Minibinder design against HpxZ

HpxZ is an oxalurate catabolism protein from Pantoea, and the sequence used here may cover only one domain of it. The binding site takes in part of a helix and some neighbouring loops.

Target sequence: MIFEEINIPTVISEVTSAFNRYQEALEKNDIAVLDELFWHDSRTVRFGINENLYGIEQIRQFRRVRLSNQSDRILYNTIINTFGYNYAVCCTEFTQRKIENTGRQQQTWVKMPFGWRIVAAQVSLINY

Starting design, a 64-residue minibinder: MDERLFAQLSPEQQDAVRANRASIKRIKDLDRRKAIALKVAEKFGLDPGDQPFESVLIQVILER

The predicted pose of the binder on its target:
Amino acid sequence: MIFEEINIPTVISEVTSAFNRYQEALEKNDIAVLDELFWHDSRTVRFGINENLYGIEQIRQFRRVRLSNQSDRILYNTIINTFGYNYAVCCTEFTQRKIENTGRQQQTWVKMPFGWRIVAAQVSLINY
Amino acid sequence: MDERLFAQLSPEQQDAVRANRASIKRIKDLDRRKAIALKVAEKFGLDPGDQPFESVLIQVILER
């Protein structure tokens, strides 16, 4: 990776659009779009606040049995960095009405032939 | 079930889990387990979306 290939404006724009589409799906509780934007592979990982999910099937099962939605999540301090044309990291802090502590989301995005997909995700809370 | 997480629940939330965990486990269908877990929370006057209560309920739903 050379210096000129970091945060190329057109790549930033593509990833920002994908990130925003994911956040809109969270707001609308659009399960189909949330599923579409995760990499459909056994190697995809999502570490949640209280669960570790290995592979797309565990991620789908979690979404199926989840008892709440994240429609009231407010993002702040969002940072998007791209490396080359096909790799990105999206980080953000968040608040949510039923969560007292500040939350953090981190997502690794890869551009697949069919578009940008999350290959790894983490959500955590700051412990005070 | 994660015992550290369970320990963080209120007494009322713990009671709801203890009283219903075995009954939920007997059901094979995850959609039915979820529906029962939601009814349990409603019966006890609890919000199933409150953390960490939601996380414990999900663990109960997914138990084999």

The structures and binding outcomes described here are all computed predictions, not measurements.

The site comprises the target's helical residues Gln61, Phe62, Arg64 and Val65, and its loop residues Asn50, Arg66 to Asn69, Lys98 and Ile99. The starting design faces it mainly with helices 3 and 4 and the loop between them. Each candidate applies one or two swaps to the current lead, initially the starting design.

The first candidate combines D29Q and L38F. Binder Asp29, in a loop, grazes target Arg64, while Leu38 on helix 3 rests against target Leu67. With this pair, the binder ends up binding far worse in the prediction. No reliable pose emerges. The lost charge or the bulkier ring could be responsible, and this candidate cannot separate them.

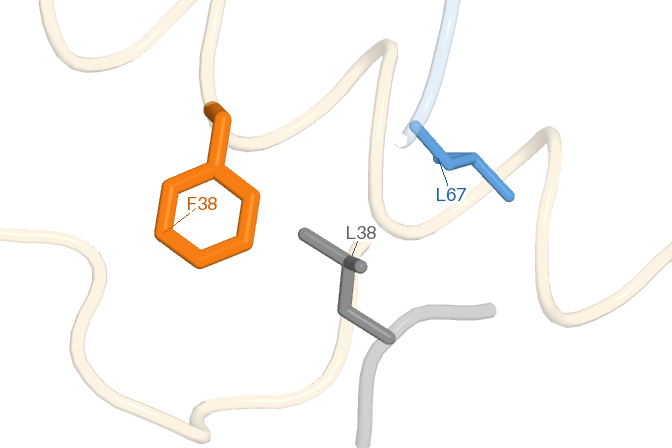
L38F near target Leu67, overlaid on the earlier design's pose, with the old side chain gray, the new one orange and target residues blue. Throughout, dashed lines are the polar contacts of just the one model drawn; the text follows the consensus of the predictions, so the two can differ.

Q59E changes a helix 4 glutamine that only brushes target Asn50. The predicted consequence is weakened binding. Glu59 makes no lasting contact with the target, so it may add a charge that has no partner there.

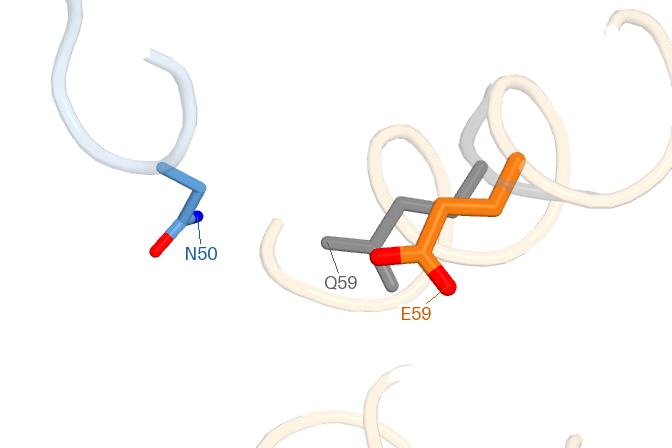
Q59E with target Asn50.

G49Q and I58V come together. Binder Gly49, in the loop, hardly reaches target Ser68, and Ile58 on helix 4 lies against target Phe62, Val65 and Arg66. Compared with the current lead, this variant is predicted to bind tighter, and both swaps carry forward. Gln49 now packs against Ser68, Val58 keeps only Phe62, and binder Pro48 eases away from target Leu67. The added loop contact or the smaller helix side chain may improve the fit, but neither can be credited alone.

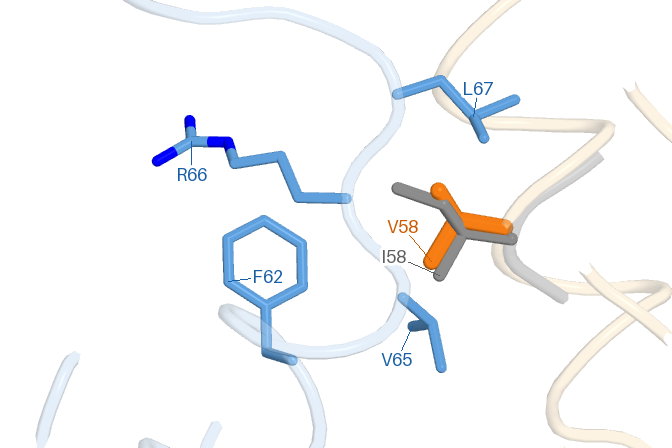
I58V with target Phe62, Val65, Arg66 and Leu67.

L30I alters a helix 3 leucine that sits against target Gln61 and Val65. The computed verdict is about neutral, and Leu30 stays. Ile30 just skims Val65, which suggests that close packing at this edge matters little.

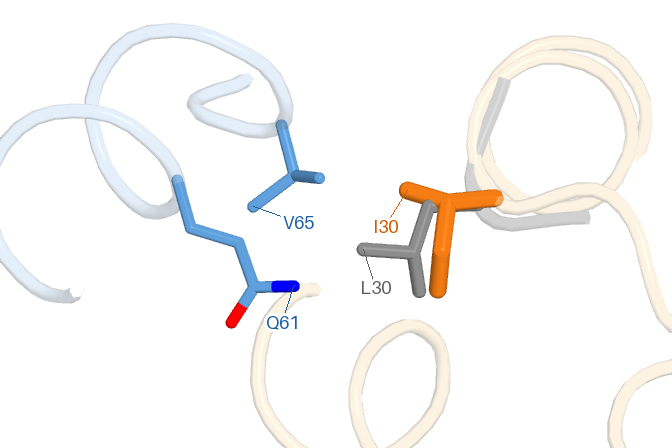
L30I with target Gln61 and Val65.

D29E lengthens the loop aspartate that grazes target Arg64. Swapped into the current lead, it severely impairs predicted binding. The model finds no dependable pose, although the charge is unchanged. Aspartate often caps the start of a helix, and such a role just before helix 3 would fit the results with both glutamate and glutamine.

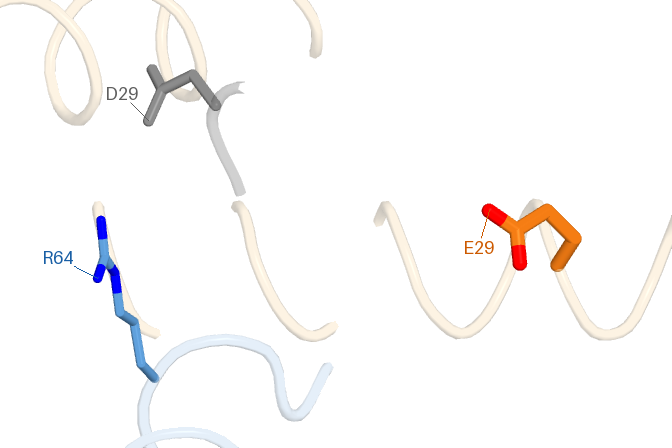
D29E near target Arg64, overlaid on the earlier design's pose.

Q51E replaces a loop glutamine in light contact with target Asn50. After the swap, predicted affinity is about the same, and the current lead is unchanged. Glu51 forms a hydrogen bond to Asn50, perhaps worth little more than the bonds to water it replaces.

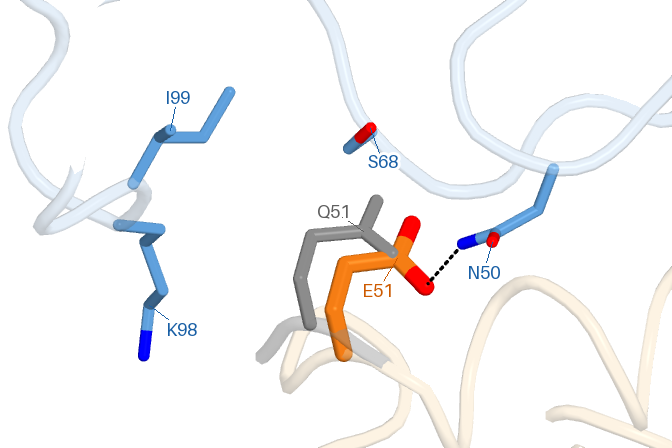
Q51E with target Asn50, Ser68, Lys98 and Ile99.

Q51P changes the same glutamine beside target Asn50. With this swap, the binder ends up binding better in the model, and it becomes the current lead. Pro51 packs against target Lys98. Its ring offers a nonpolar surface to the lysine's carbon chain and may stiffen the loop in a way that glutamine and glutamate cannot.

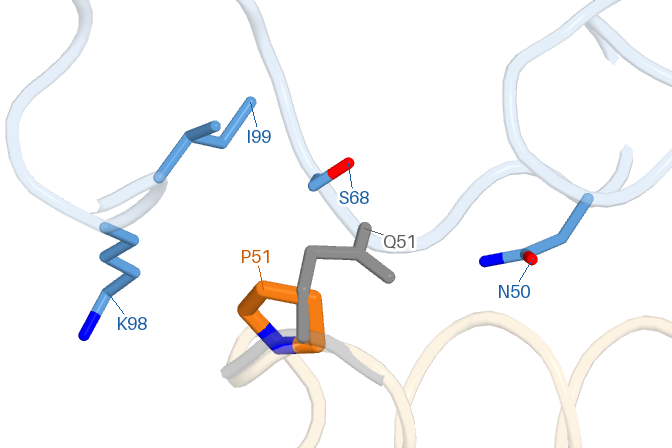
Q51P with target Asn50, Ser68, Lys98 and Ile99.

K34L replaces a helix 3 lysine that hydrogen-bonds to the backbone of target Arg64 and Arg66 and lies along Val65 and Leu67. The expected consequence is weaker binding. Leu34 keeps only Leu67. Binder Leu30 loses target Val65, binder Gln49 trades target Lys98 for Leu67, and binder Glu54 gains a bond to the target's Ser68 backbone. The likely cost is the missing amine, which suits the exposed carbonyls where the target helix ends.

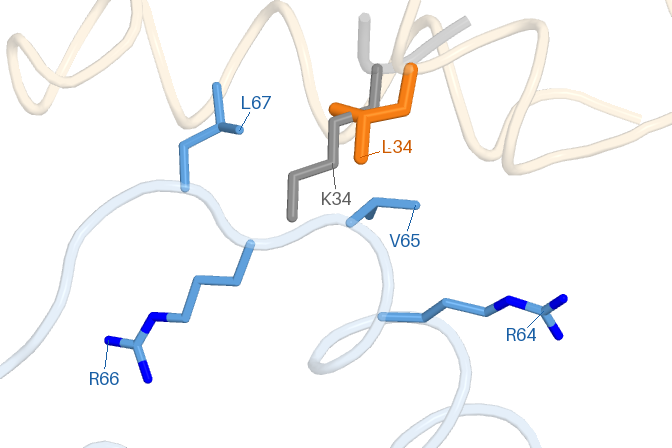
K34L with target Arg64, Val65, Arg66 and Leu67.

D15L changes a helix 2 aspartate with no regular target contact. Against the current lead, the variant is predicted to bind much more weakly. Leu15 also stays clear of the target, yet binder Leu30 loses target Val65, and binder Gln49 and Asp50 lose their packing and salt bridge, respectively, with target Lys98. The effect appears indirect, and the contacts do not reveal its cause.

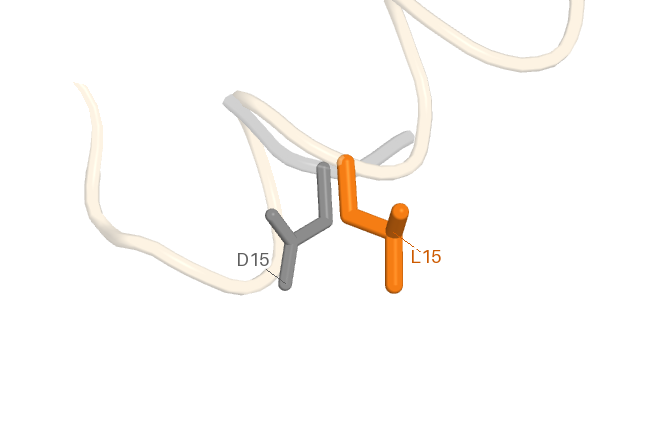
D15L, with no target residue close enough to draw.

E54Y replaces a helix 4 glutamate that hydrogen-bonds to the backbone of target Leu67 and packs against Leu67 and Ser68. The computed verdict is a large loss. Tyr54 keeps the packing but not the bond. Binder Gln49 leaves target Ser68 and Lys98 for hydrogen bonds with target Asp72 and Gln96, and binder Asp50 loses its salt bridge. The ring probably cannot stand in for a carboxylate facing the target backbone, and it may displace the binder's loop.

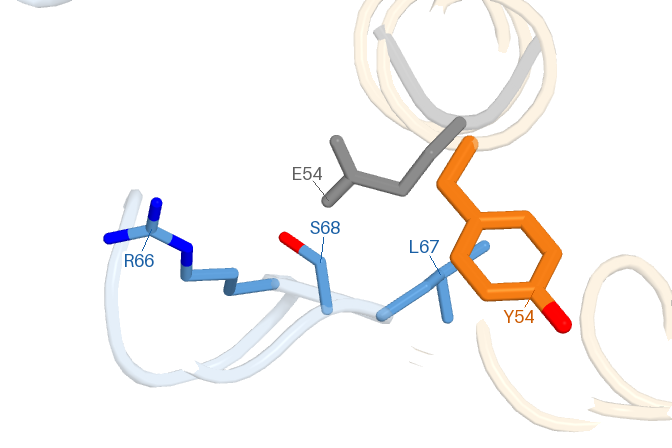
E54Y with target Arg66, Leu67 and Ser68.

Q49H alters the loop glutamine that now lies against target Ser68 and Lys98. Placed in the current lead, it sharply impairs modelled binding. His49 instead packs against target Leu67 and hydrogen-bonds to its backbone. That new bond apparently does not make up for the contacts the more flexible glutamine could reach.

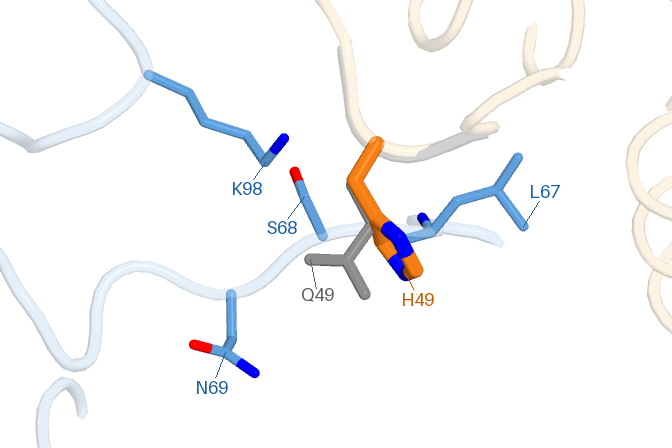
Q49H with target Leu67, Ser68, Asn69 and Lys98.

I61K and L62M change neighbours on helix 4. Binder Ile61 touches target Val65 and Leu67, and binder Leu62 touches target Gln61 and Val65. After these swaps, predicted affinity is far lower. The complex has no trustworthy pose. A lysine charge against a nonpolar patch is a plausible cause, though the methionine may contribute.

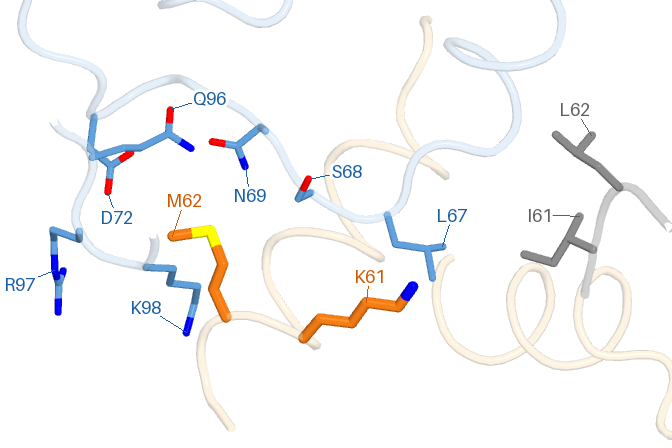
I61K and L62M overlaid on the earlier design's pose, with target residues including Leu67, Ser68, Asn69 and Lys98.

D47E extends a loop aspartate that forms a salt bridge with target Lys98. With this swap, the binder is expected to bind worse. Glu47 holds no steady target contact, and binder Gln49 and Pro51 also let go of Lys98, although binder Glu54 gains a bond to the target's Ser68 backbone. The extra carbon seems to put the charge out of position.

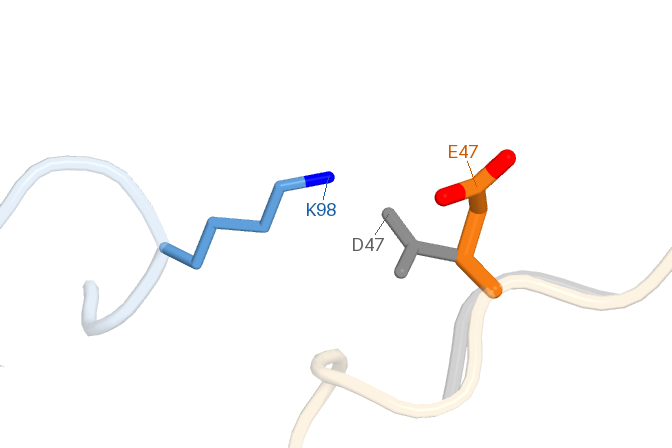
D47E with target Lys98.

L38K replaces the helix 3 leucine resting against target Leu67. The modelled consequence is weakened binding. Lys38 scarcely meets Leu67. Binder Gln49 and Pro51 lose target Lys98, while Gln49 picks up target Leu67 and binder Val58 picks up target Arg66. A charged, flexible chain is probably a poor cover for the target's leucine.

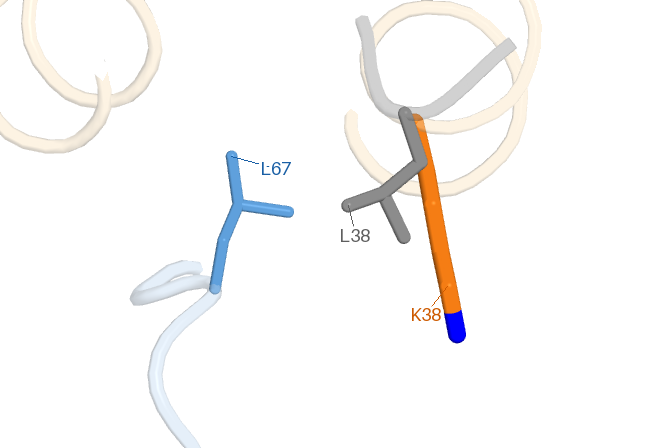
L38K with target Leu67.

N20F changes a helix 2 asparagine that makes no consistent target contact. Set against the current lead, the variant is predicted to bind tighter, and it takes over as lead. Phe20 makes no steady contact either, so the interface does not explain the gain. The ring might improve packing within the binder.

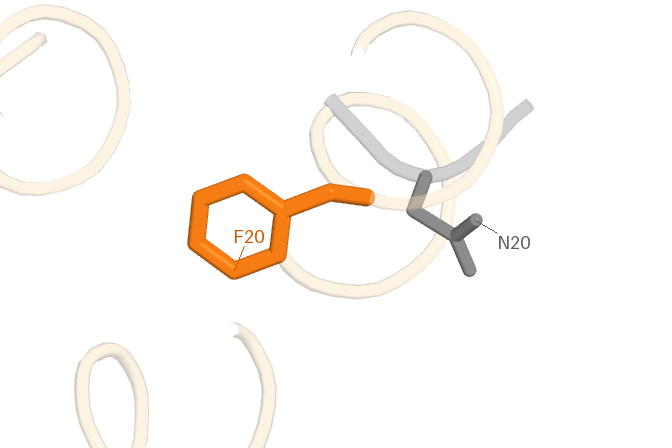
N20F, with no target residue close enough to draw.

P48D and E54K come as a pair. Binder Pro48 lightly touches target Leu67, and binder Glu54 bonds to that residue's backbone while packing against it and Ser68. The computed verdict is a heavy loss. Asp48 just reaches target Lys98, and Lys54 keeps only the Leu67 packing. Binder Gln49 loses target Ser68, binder Asp50 and Pro51 lose Lys98, and binder Val58 gains Leu67. The missing backbone bond echoes E54Y, but removing the proline may also loosen the loop.

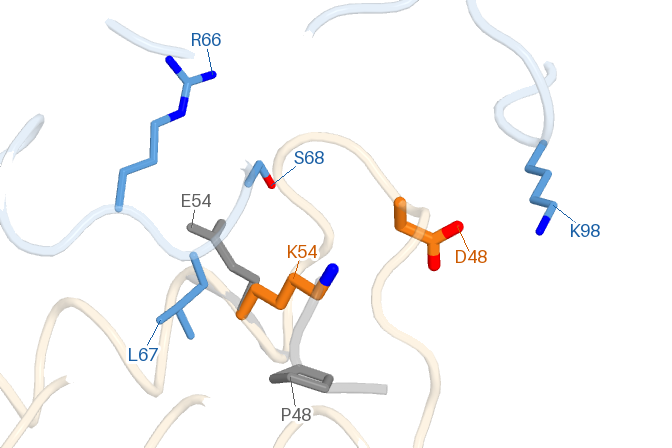
E54K and P48D with target Arg66, Leu67, Ser68 and Lys98.

The best design overall carries N20F, G49Q, Q51P and I58V. It is predicted to bind far better than the starting design, and its interface is modelled with confidence.

Final design: MDERLFAQLSPEQQDAVRAFRASIKRIKDLDRRKAIALKVAEKFGLDPQDPPFESVLVQVILER

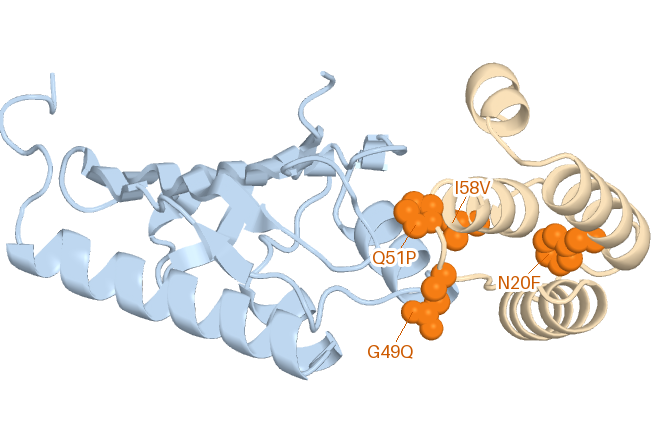
The whole final complex, with the target pale blue, the binder pale orange and the side chains that differ from the start as orange spheres.

The predictions favor nonpolar cover for target Phe62, Val65 and Leu67, supplied by binder Leu38, Leu57, Val58, Ile61 and Leu62, with Leu30 at an edge that also tolerates isoleucine. They favor polar groups that meet the target backbone, namely the amine of binder Lys34 at Arg64 and Arg66, and the carboxylate of binder Glu54 at Leu67. Around target Lys98, they favor short acidic side chains at binder positions 47 and 50, with Gln49 and Pro51 packed alongside. Binder Asp31 pairs with target Arg64 and binder Leu5 and Ser55 meet target Asn50, though none of these is varied here.

The predictions argue against putting lysine on the nonpolar patch, giving up the backbone bonds, lengthening binder Asp29 or Asp47, or placing histidine at 49 or glutamate at 59. Away from the interface, they favor keeping binder Asp15 and Phe20. A new hydrogen bond alone does not ensure a predicted gain, especially when the binder's loop loses its hold on target Lys98.